# A helical minibinder against a DUF4375 protein

A tryptophan flanked by acidic side chains marks one end of the site on the target, a DUF4375 domain-containing protein. Every structure here is modelled, and every effect on binding is a computer's judgment of that modelled interface, with nothing measured.

Target: MSTHVDEIWNRALDLDSPAAATHPGDAALLTVLTFHGLVMDGGLLNAVELHMNDDVYPVDAVVDAYRFFGLEDAGGAIDNAVLELRERASDEDGEDDEDAAEERIDATYTLDDTDVEDALRVVLTNDPDAFAPLG

Starting binder: MKKKKSSAKELRRIAKRRKWLEKLLEEASRVAGDDADALRALFDEVDAKADRLDPDDLLRFYRFLIVAVNKLIMKKRRRENQFPPAR

Predicted structure:
Amino acid sequence: MSTHVDEIWNRALDLDSPAAATHPGDAALLTVLTFHGLVMDGGLLNAVELHMNDDVYPVDAVVDAYRFFGLEDAGGAIDNAVLELRERASDEDGEDDEDAAEERIDATYTLDDTDVEDALRVVLTNDPDAFAPLG
Amino acid sequence: MKKKKSSAKELRRIAKRRKWLEKLLEEASRVAGDDADALRALFDEVDAKADRLDPDDLLRFYRFLIVAVNKLIMKKRRRENQFPPAR
């Protein structure tokens, strides 16, 4: 087995930002891992809200990173959460509909860490040059 | 009597991010120990003067720190999650 999933995973997390990566796979990996962790802790809608109007991690770059790893359904869920936030820029008084929409949107993101790891393993196998050499 | 109604939505967003960030910092201390100390100290310093900061700057700061703490947690959890040794 020549794939080094753990080493590349941890190396990506040491980057300051996707712009610091020299290879597109490392940039995409940092982006996916960062966003996935936010979703696991705070839910999809809250994670997307953090990236709305963000110059450093624009949400369309997040979607592109998911699609780089073939995680198309998650990319679509992120797009739909963006639409929800854009459309709901209105009354902020603790609406029950807002909580129900959050729960509904959050349920559309179904990935766990194993899914992300498997996606990385596939890309490492099929396009290892997308990642910087391990040494 | 409120001086500005336009900031109510910002105050709610700030509170939500602060609450989320505090939960992340607790988790980071649990899984990363001393490695989380600098991030906790930075949060405590800014949080102590949050009332005096521009709300947009505070939102950006909490967002930045949420992302930074999450990256630390992800890195530490990976080392616990699995080691696929070539044995």

That tryptophan is the target's Trp9, near its Asp6 and Glu117. The largely helical site continues past Leu13, Leu38 and Leu50 to a loop carrying Asp54 and Tyr57. The binder meets it with its first and third helices. Each trial is compared with the working design, the best so far.

## Trial 1

K9R+R17E+R63M ranks worse than the starting design. Binder Arg9 finds a salt bridge with target Glu98, but the bridges from position 17 to target Glu49 and from position 63 to target Asp54 disappear. The new Glu17 also sits near Glu49, so repulsion may add to the cost.

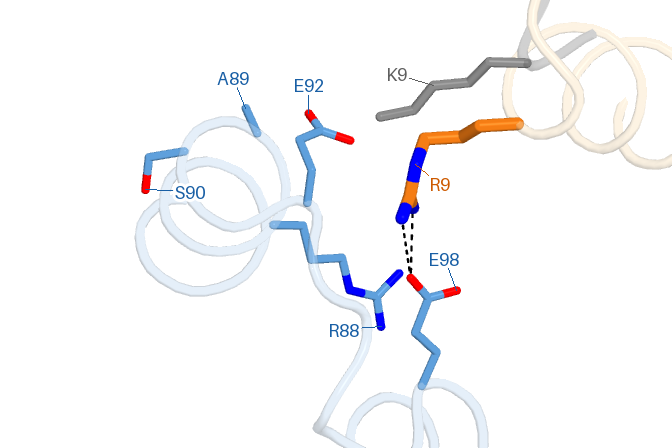
K9R near target Glu92 and Glu98, with the old side chain gray, the new one orange and target residues blue. The close-ups each come from a single predicted structure, whose polar contacts are dashed; only those that persist from model to model count as bonds in the text.

## Trial 2

With R17Q+L24A+N70D, computed binding goes down. Binder Gln17 still touches target Leu50 but cannot form a salt bridge with Glu49. The short Ala24 no longer reaches target Asp41, while Asp70 brings a negative charge near that same acid. Any of these could contribute.

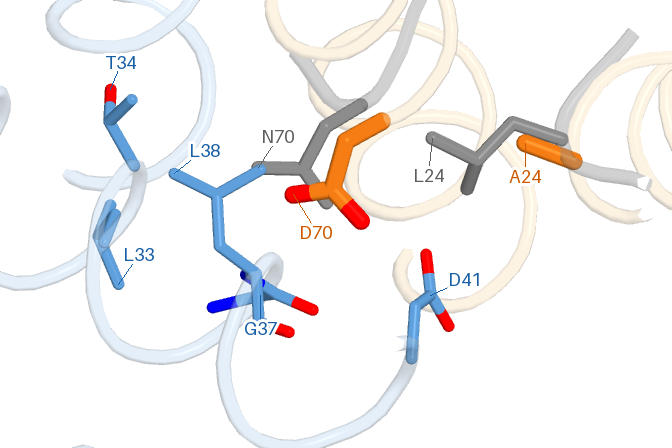
N70D and L24A with target Thr34, Gly37, Leu38 and Asp41.

## Trial 3

K9A ranks about the same, and the starting design stays. Alanine gives up the lysine's contact with target Glu92, which suggests that this contact contributes little.

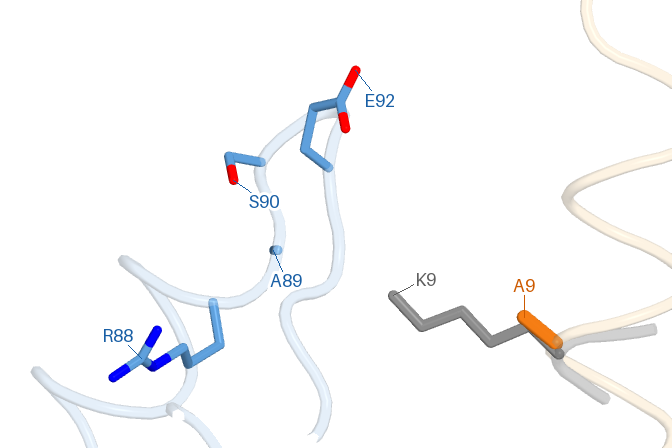
K9A near target Arg88 and Glu92.

## Trial 4

Q82E leaves computed binding essentially unchanged and is not kept. The binder's glutamine only grazes target Asp6 and Glu117. Glutamate makes a hydrogen bond to target Asn10, with no evident net benefit.

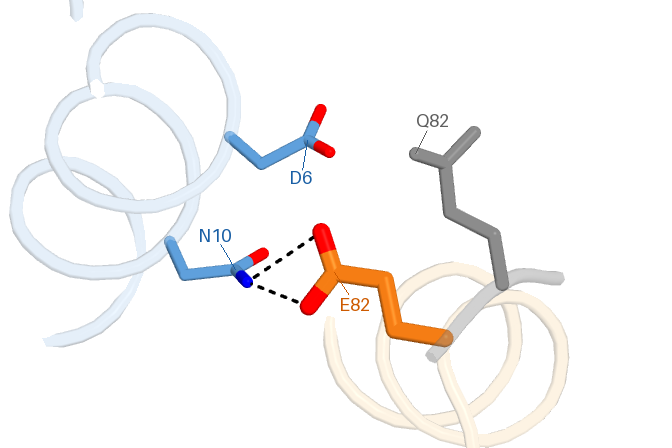
Q82E with target Asp6 and Asn10, the old binder laid onto the new pose.

## Trial 5

R17Q+F61E comes out ahead in the prediction and becomes the working design. Binder Gln17 keeps its contact with target Leu50 and loses the bridge to Glu49, while binder Lys16 switches from target Glu102 to Glu49. Position 61 has no lasting target contact with either side chain. The contacts do not say which replacement helps, but Gln17, also present in trial 2, is evidently tolerated.

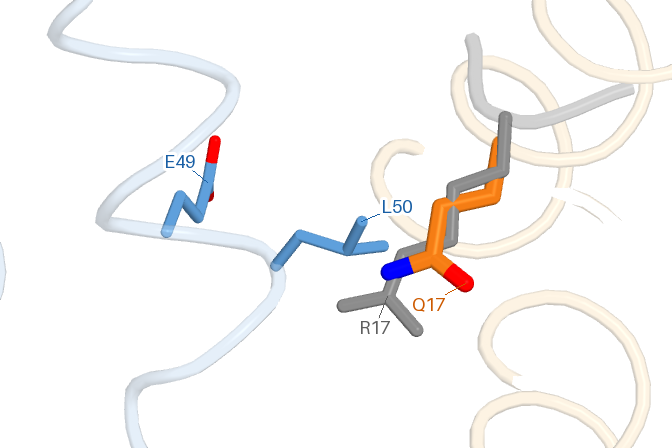
R17Q beside target Glu49 and Leu50.

## Trial 6

L24V+M74I is a poorer predicted binder. Binder Val24 still meets target Asp41, and Ile74 keeps target Leu13 while trading Leu33 for Gly37. Binder Arg63 loses its bridge to target Asp54. Both new side chains branch close to the backbone, which helices tend to disfavor, a possible cause of the decline.

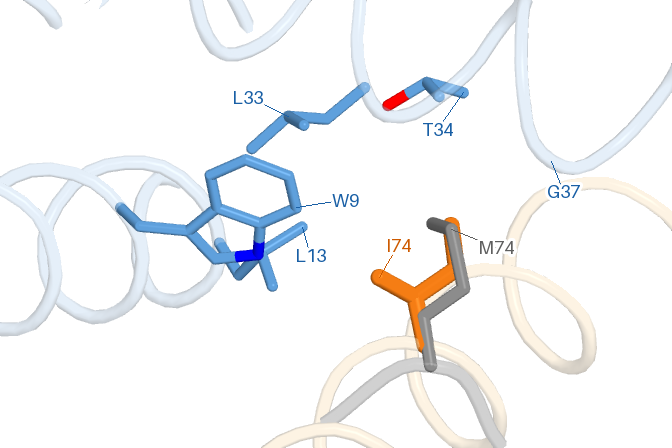
M74I among target Leu13, Leu33 and Gly37.

## Trial 7

R12I+I66L+K75E ranks worse. Binder Ile12 only brushes target Glu95, and Leu66 stays against target Leu50. The likeliest liability is at binder position 75, where lysine lies against target Leu13 and pairs with Asp14. Glutamate loses both interactions and sets like charges side by side.

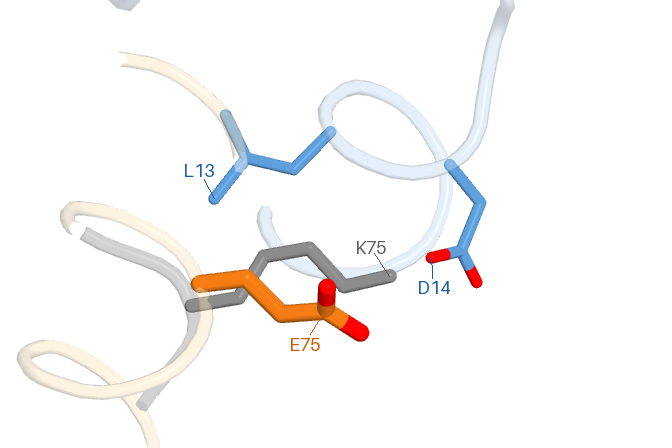
K75E beside target Leu13 and Asp14.

## Trial 8

Q82F is expected to be a weaker binder. In the working design, binder Gln82 hydrogen-bonds to target Asp6; phenylalanine instead rests against target Glu117. Since glutamate is tolerated here, this acidic edge probably suits a polar side chain better than a hydrophobic ring.

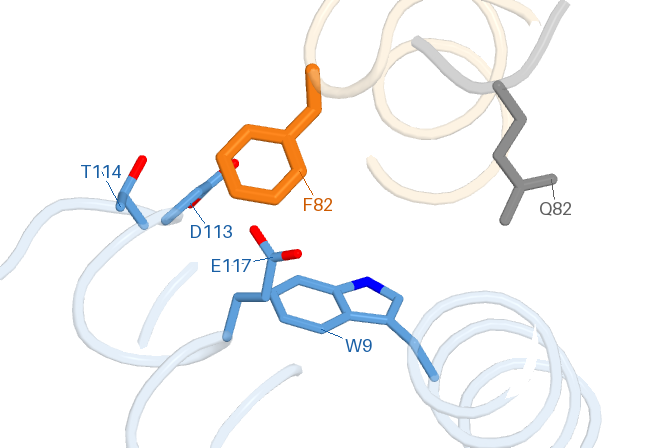
Q82F near target Trp9 and Glu117, the old binder laid onto the new pose.

## Trial 9

For K16E+R78Y, computed binding goes down sharply. Binder Glu16 loses the lysine's hydrogen bond to target Asn46 and its bridge to Glu49. Binder Tyr78 still touches target Trp9, but offers Asp6 and Glu117 only hydrogen bonds where arginine makes salt bridges. The binder also shifts on the target.

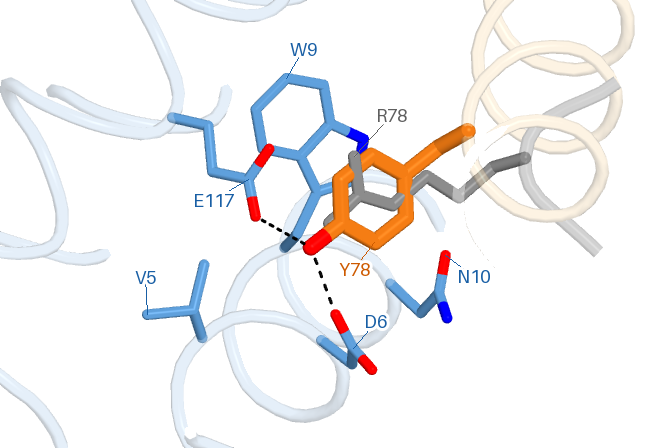
R78Y with target Asp6, Trp9 and Glu117.

## Trial 10

R78Y alone ranks far worse, so this replacement is enough for a large drop. The tyrosine lies against target Trp9 and hydrogen-bonds to Asp6, but loses Glu117. Arginine probably fits because it can both lie along an aromatic ring and balance the neighboring negative charges.

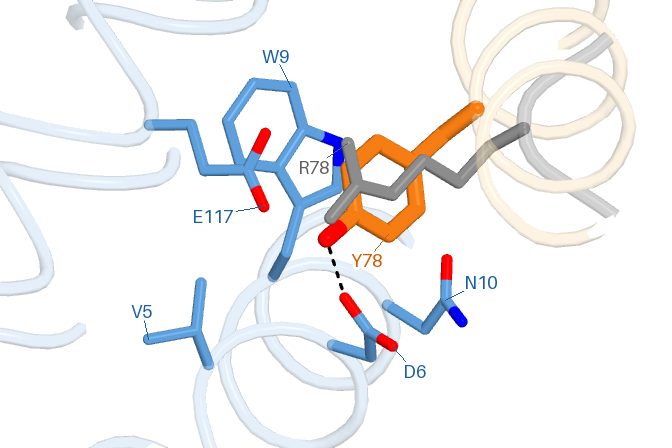
R78Y among target Asp6, Trp9, Asn10 and Glu117.

## Trial 11

R13Y+L24V comes out far behind in the prediction. Binder Tyr13 leans on target Glu49 without the arginine's salt bridge, and Val24 still touches target Asp41. Binder Gln17 loses target Leu50, and binder Trp20 loses its hydrogen bond to Asp41. The bulky ring may unsettle the first helix, though valine's share is unknown.

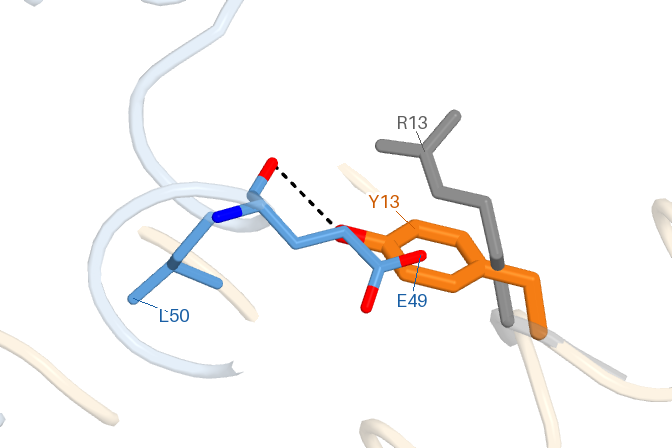
R13Y beside target Glu49 and Leu50.

## Trial 12

L21V is a better predicted binder and is carried forward. Neither side chain keeps up contact with the target, although binder Asn70 gains a hydrogen bond to the backbone of target Gly37. The benefit may come indirectly, through how the binder's helices settle together.

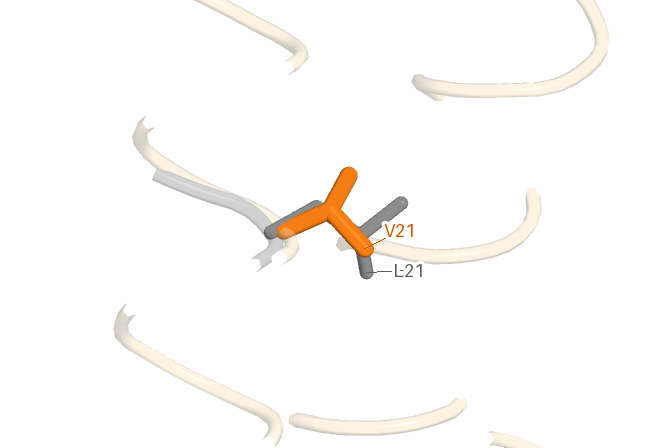
L21V, with no target residue close enough to be drawn.

## Trial 13

I66T is expected to be a much weaker binder. Threonine still touches target Leu50 but is smaller and more polar than isoleucine. Around it, binder Gln17 loses Leu50, Lys16 loses its bridge to target Glu49, and Arg63 sits less closely against target Asp54. Binder Ile66 seems to supply hydrophobic bulk that steadies this whole region.

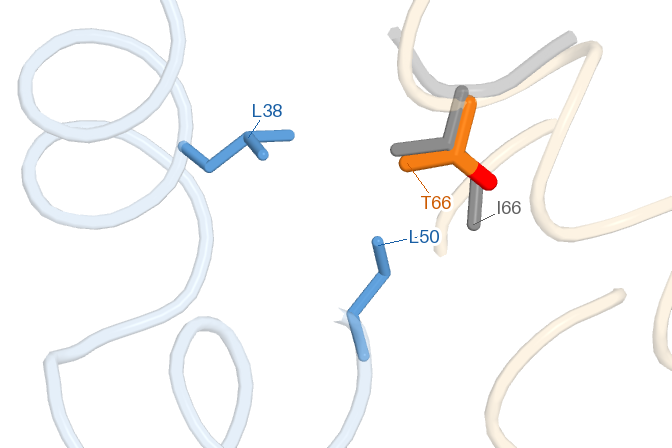
I66T with target Leu38 and Leu50.

## Trial 14

V67I ranks worse. Isoleucine keeps the valine's contact with target Thr34 and also reaches Tyr57. The added contact does not explain the result, although the larger side chain may crowd the space.

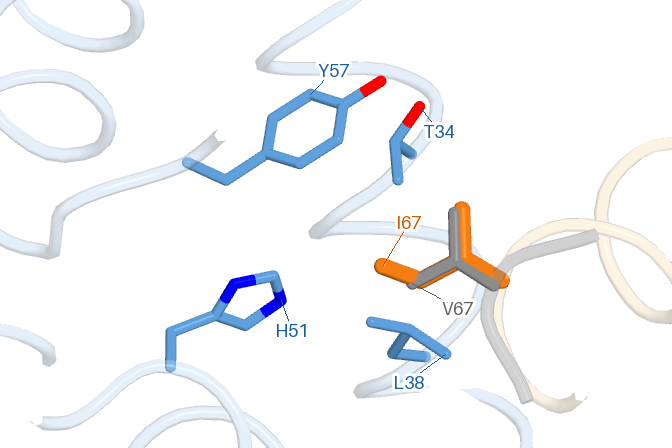
V67I among target Thr34, Leu38, His51 and Tyr57.

## Trial 15

With K16M, computed binding goes down. Methionine has roughly lysine's reach but no charged amino group, and it only skims target Asn46 and Glu49. The lost hydrogen bond and salt bridge are the likely cause, consistent with trial 9.

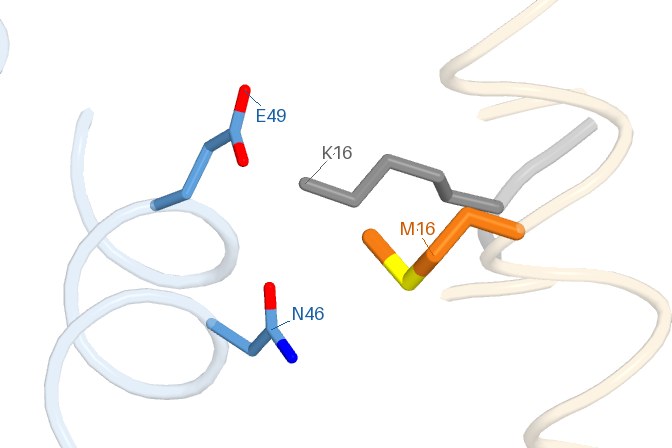
K16M beside target Asn46 and Glu49.

## Trial 16

A8Y+M74Y+R78W is a poorer predicted binder. Binder Tyr8 makes no lasting target contact, while Tyr74 extends to target Trp9 and hydrogen-bonds to Asp113. Binder Trp78 touches target Trp9 and Glu117 but forfeits the arginine's salt bridges. As in trial 10, a ring seems a poor substitute for that charge.

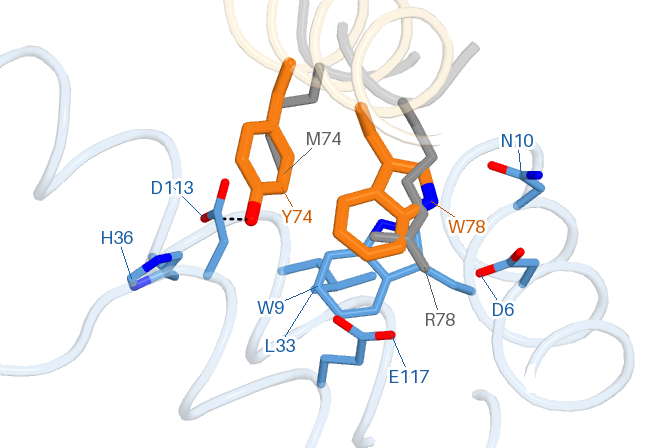
M74Y and R78W with target Asp6, Trp9, Leu33, Asp113 and Glu117.

## Trial 17

R13L+K71Q+M74L ranks better and becomes the working design. Binder Leu13 rests on target Glu49, where arginine hydrogen-bonds to the backbone, so position 13 need not be charged. Binder Gln71 exchanges a bond to the backbone of target Leu15 for hydrogen bonds to Thr34 and Tyr57. Binder Leu74 keeps target Leu13 and Gly37 but lets go of Leu33. The glutamine's new bonds are a plausible source of the gain, though no replacement is isolated.

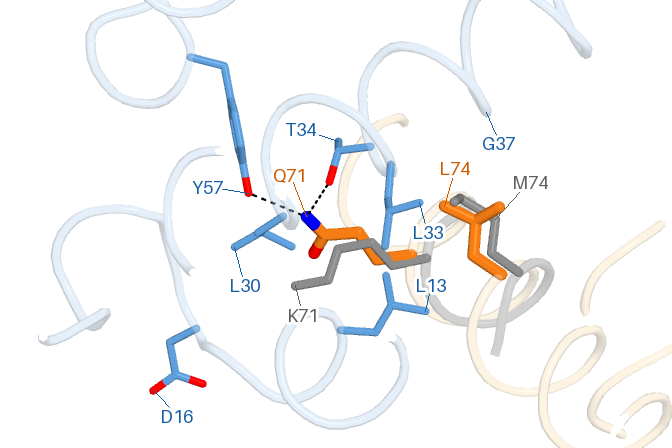
K71Q and M74L with target Leu13, Thr34, Gly37 and Tyr57.

## What the target asks of a binder

The best design carries R13L+R17Q+L21V+F61E+K71Q+M74L. It ranks far better than the start, and its interface is predicted with confidence.

Final binder: MKKKKSSAKELRLIAKQRKWVEKLLEEASRVAGDDADALRALFDEVDAKADRLDPDDLLREYRFLIVAVNQLILKKRRRENQFPPAR

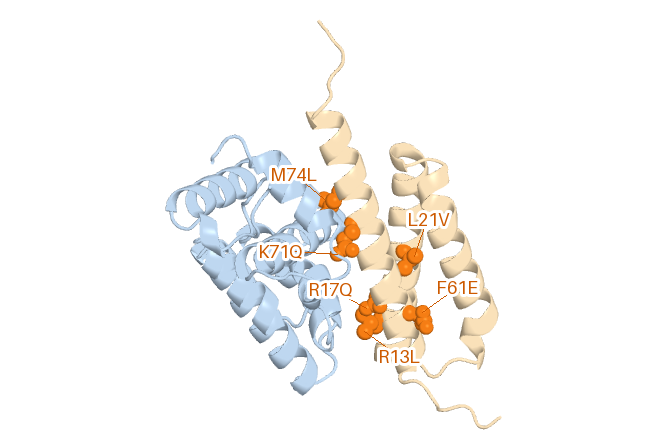
The final complex, target pale blue and binder pale orange, with side chains that differ from the start as orange spheres.

The predictions favor a hydrophobic center ringed by well-placed positive charges. Binder Ile66 covers target Leu50, as does Trp20, which is never varied and also meets target Leu38, Gly42 and Asn46. The clearest charge preferences are binder Arg78, beside target Asp6, Trp9 and Glu117, and binder Lys16, against target Asn46 and Glu49. Binder Arg63 and Lys75 also look worth keeping, though they are replaced only in combinations.

Near target Thr34, the predictions favor valine at binder position 67, and the best design has neutral hydrogen-bonding amides at 70 and 71. Its leucines at 13, 24 and 74 provide close contact, while Val21 and Glu61 lie off the interface.

The predictions argue against aromatic rings at binder positions 78 and 82, a small polar residue at 66 and an uncharged one at 16. Acids placed directly against target Asp14, Asp41 or Glu49 appear only in combinations that rank worse, and are probably best avoided.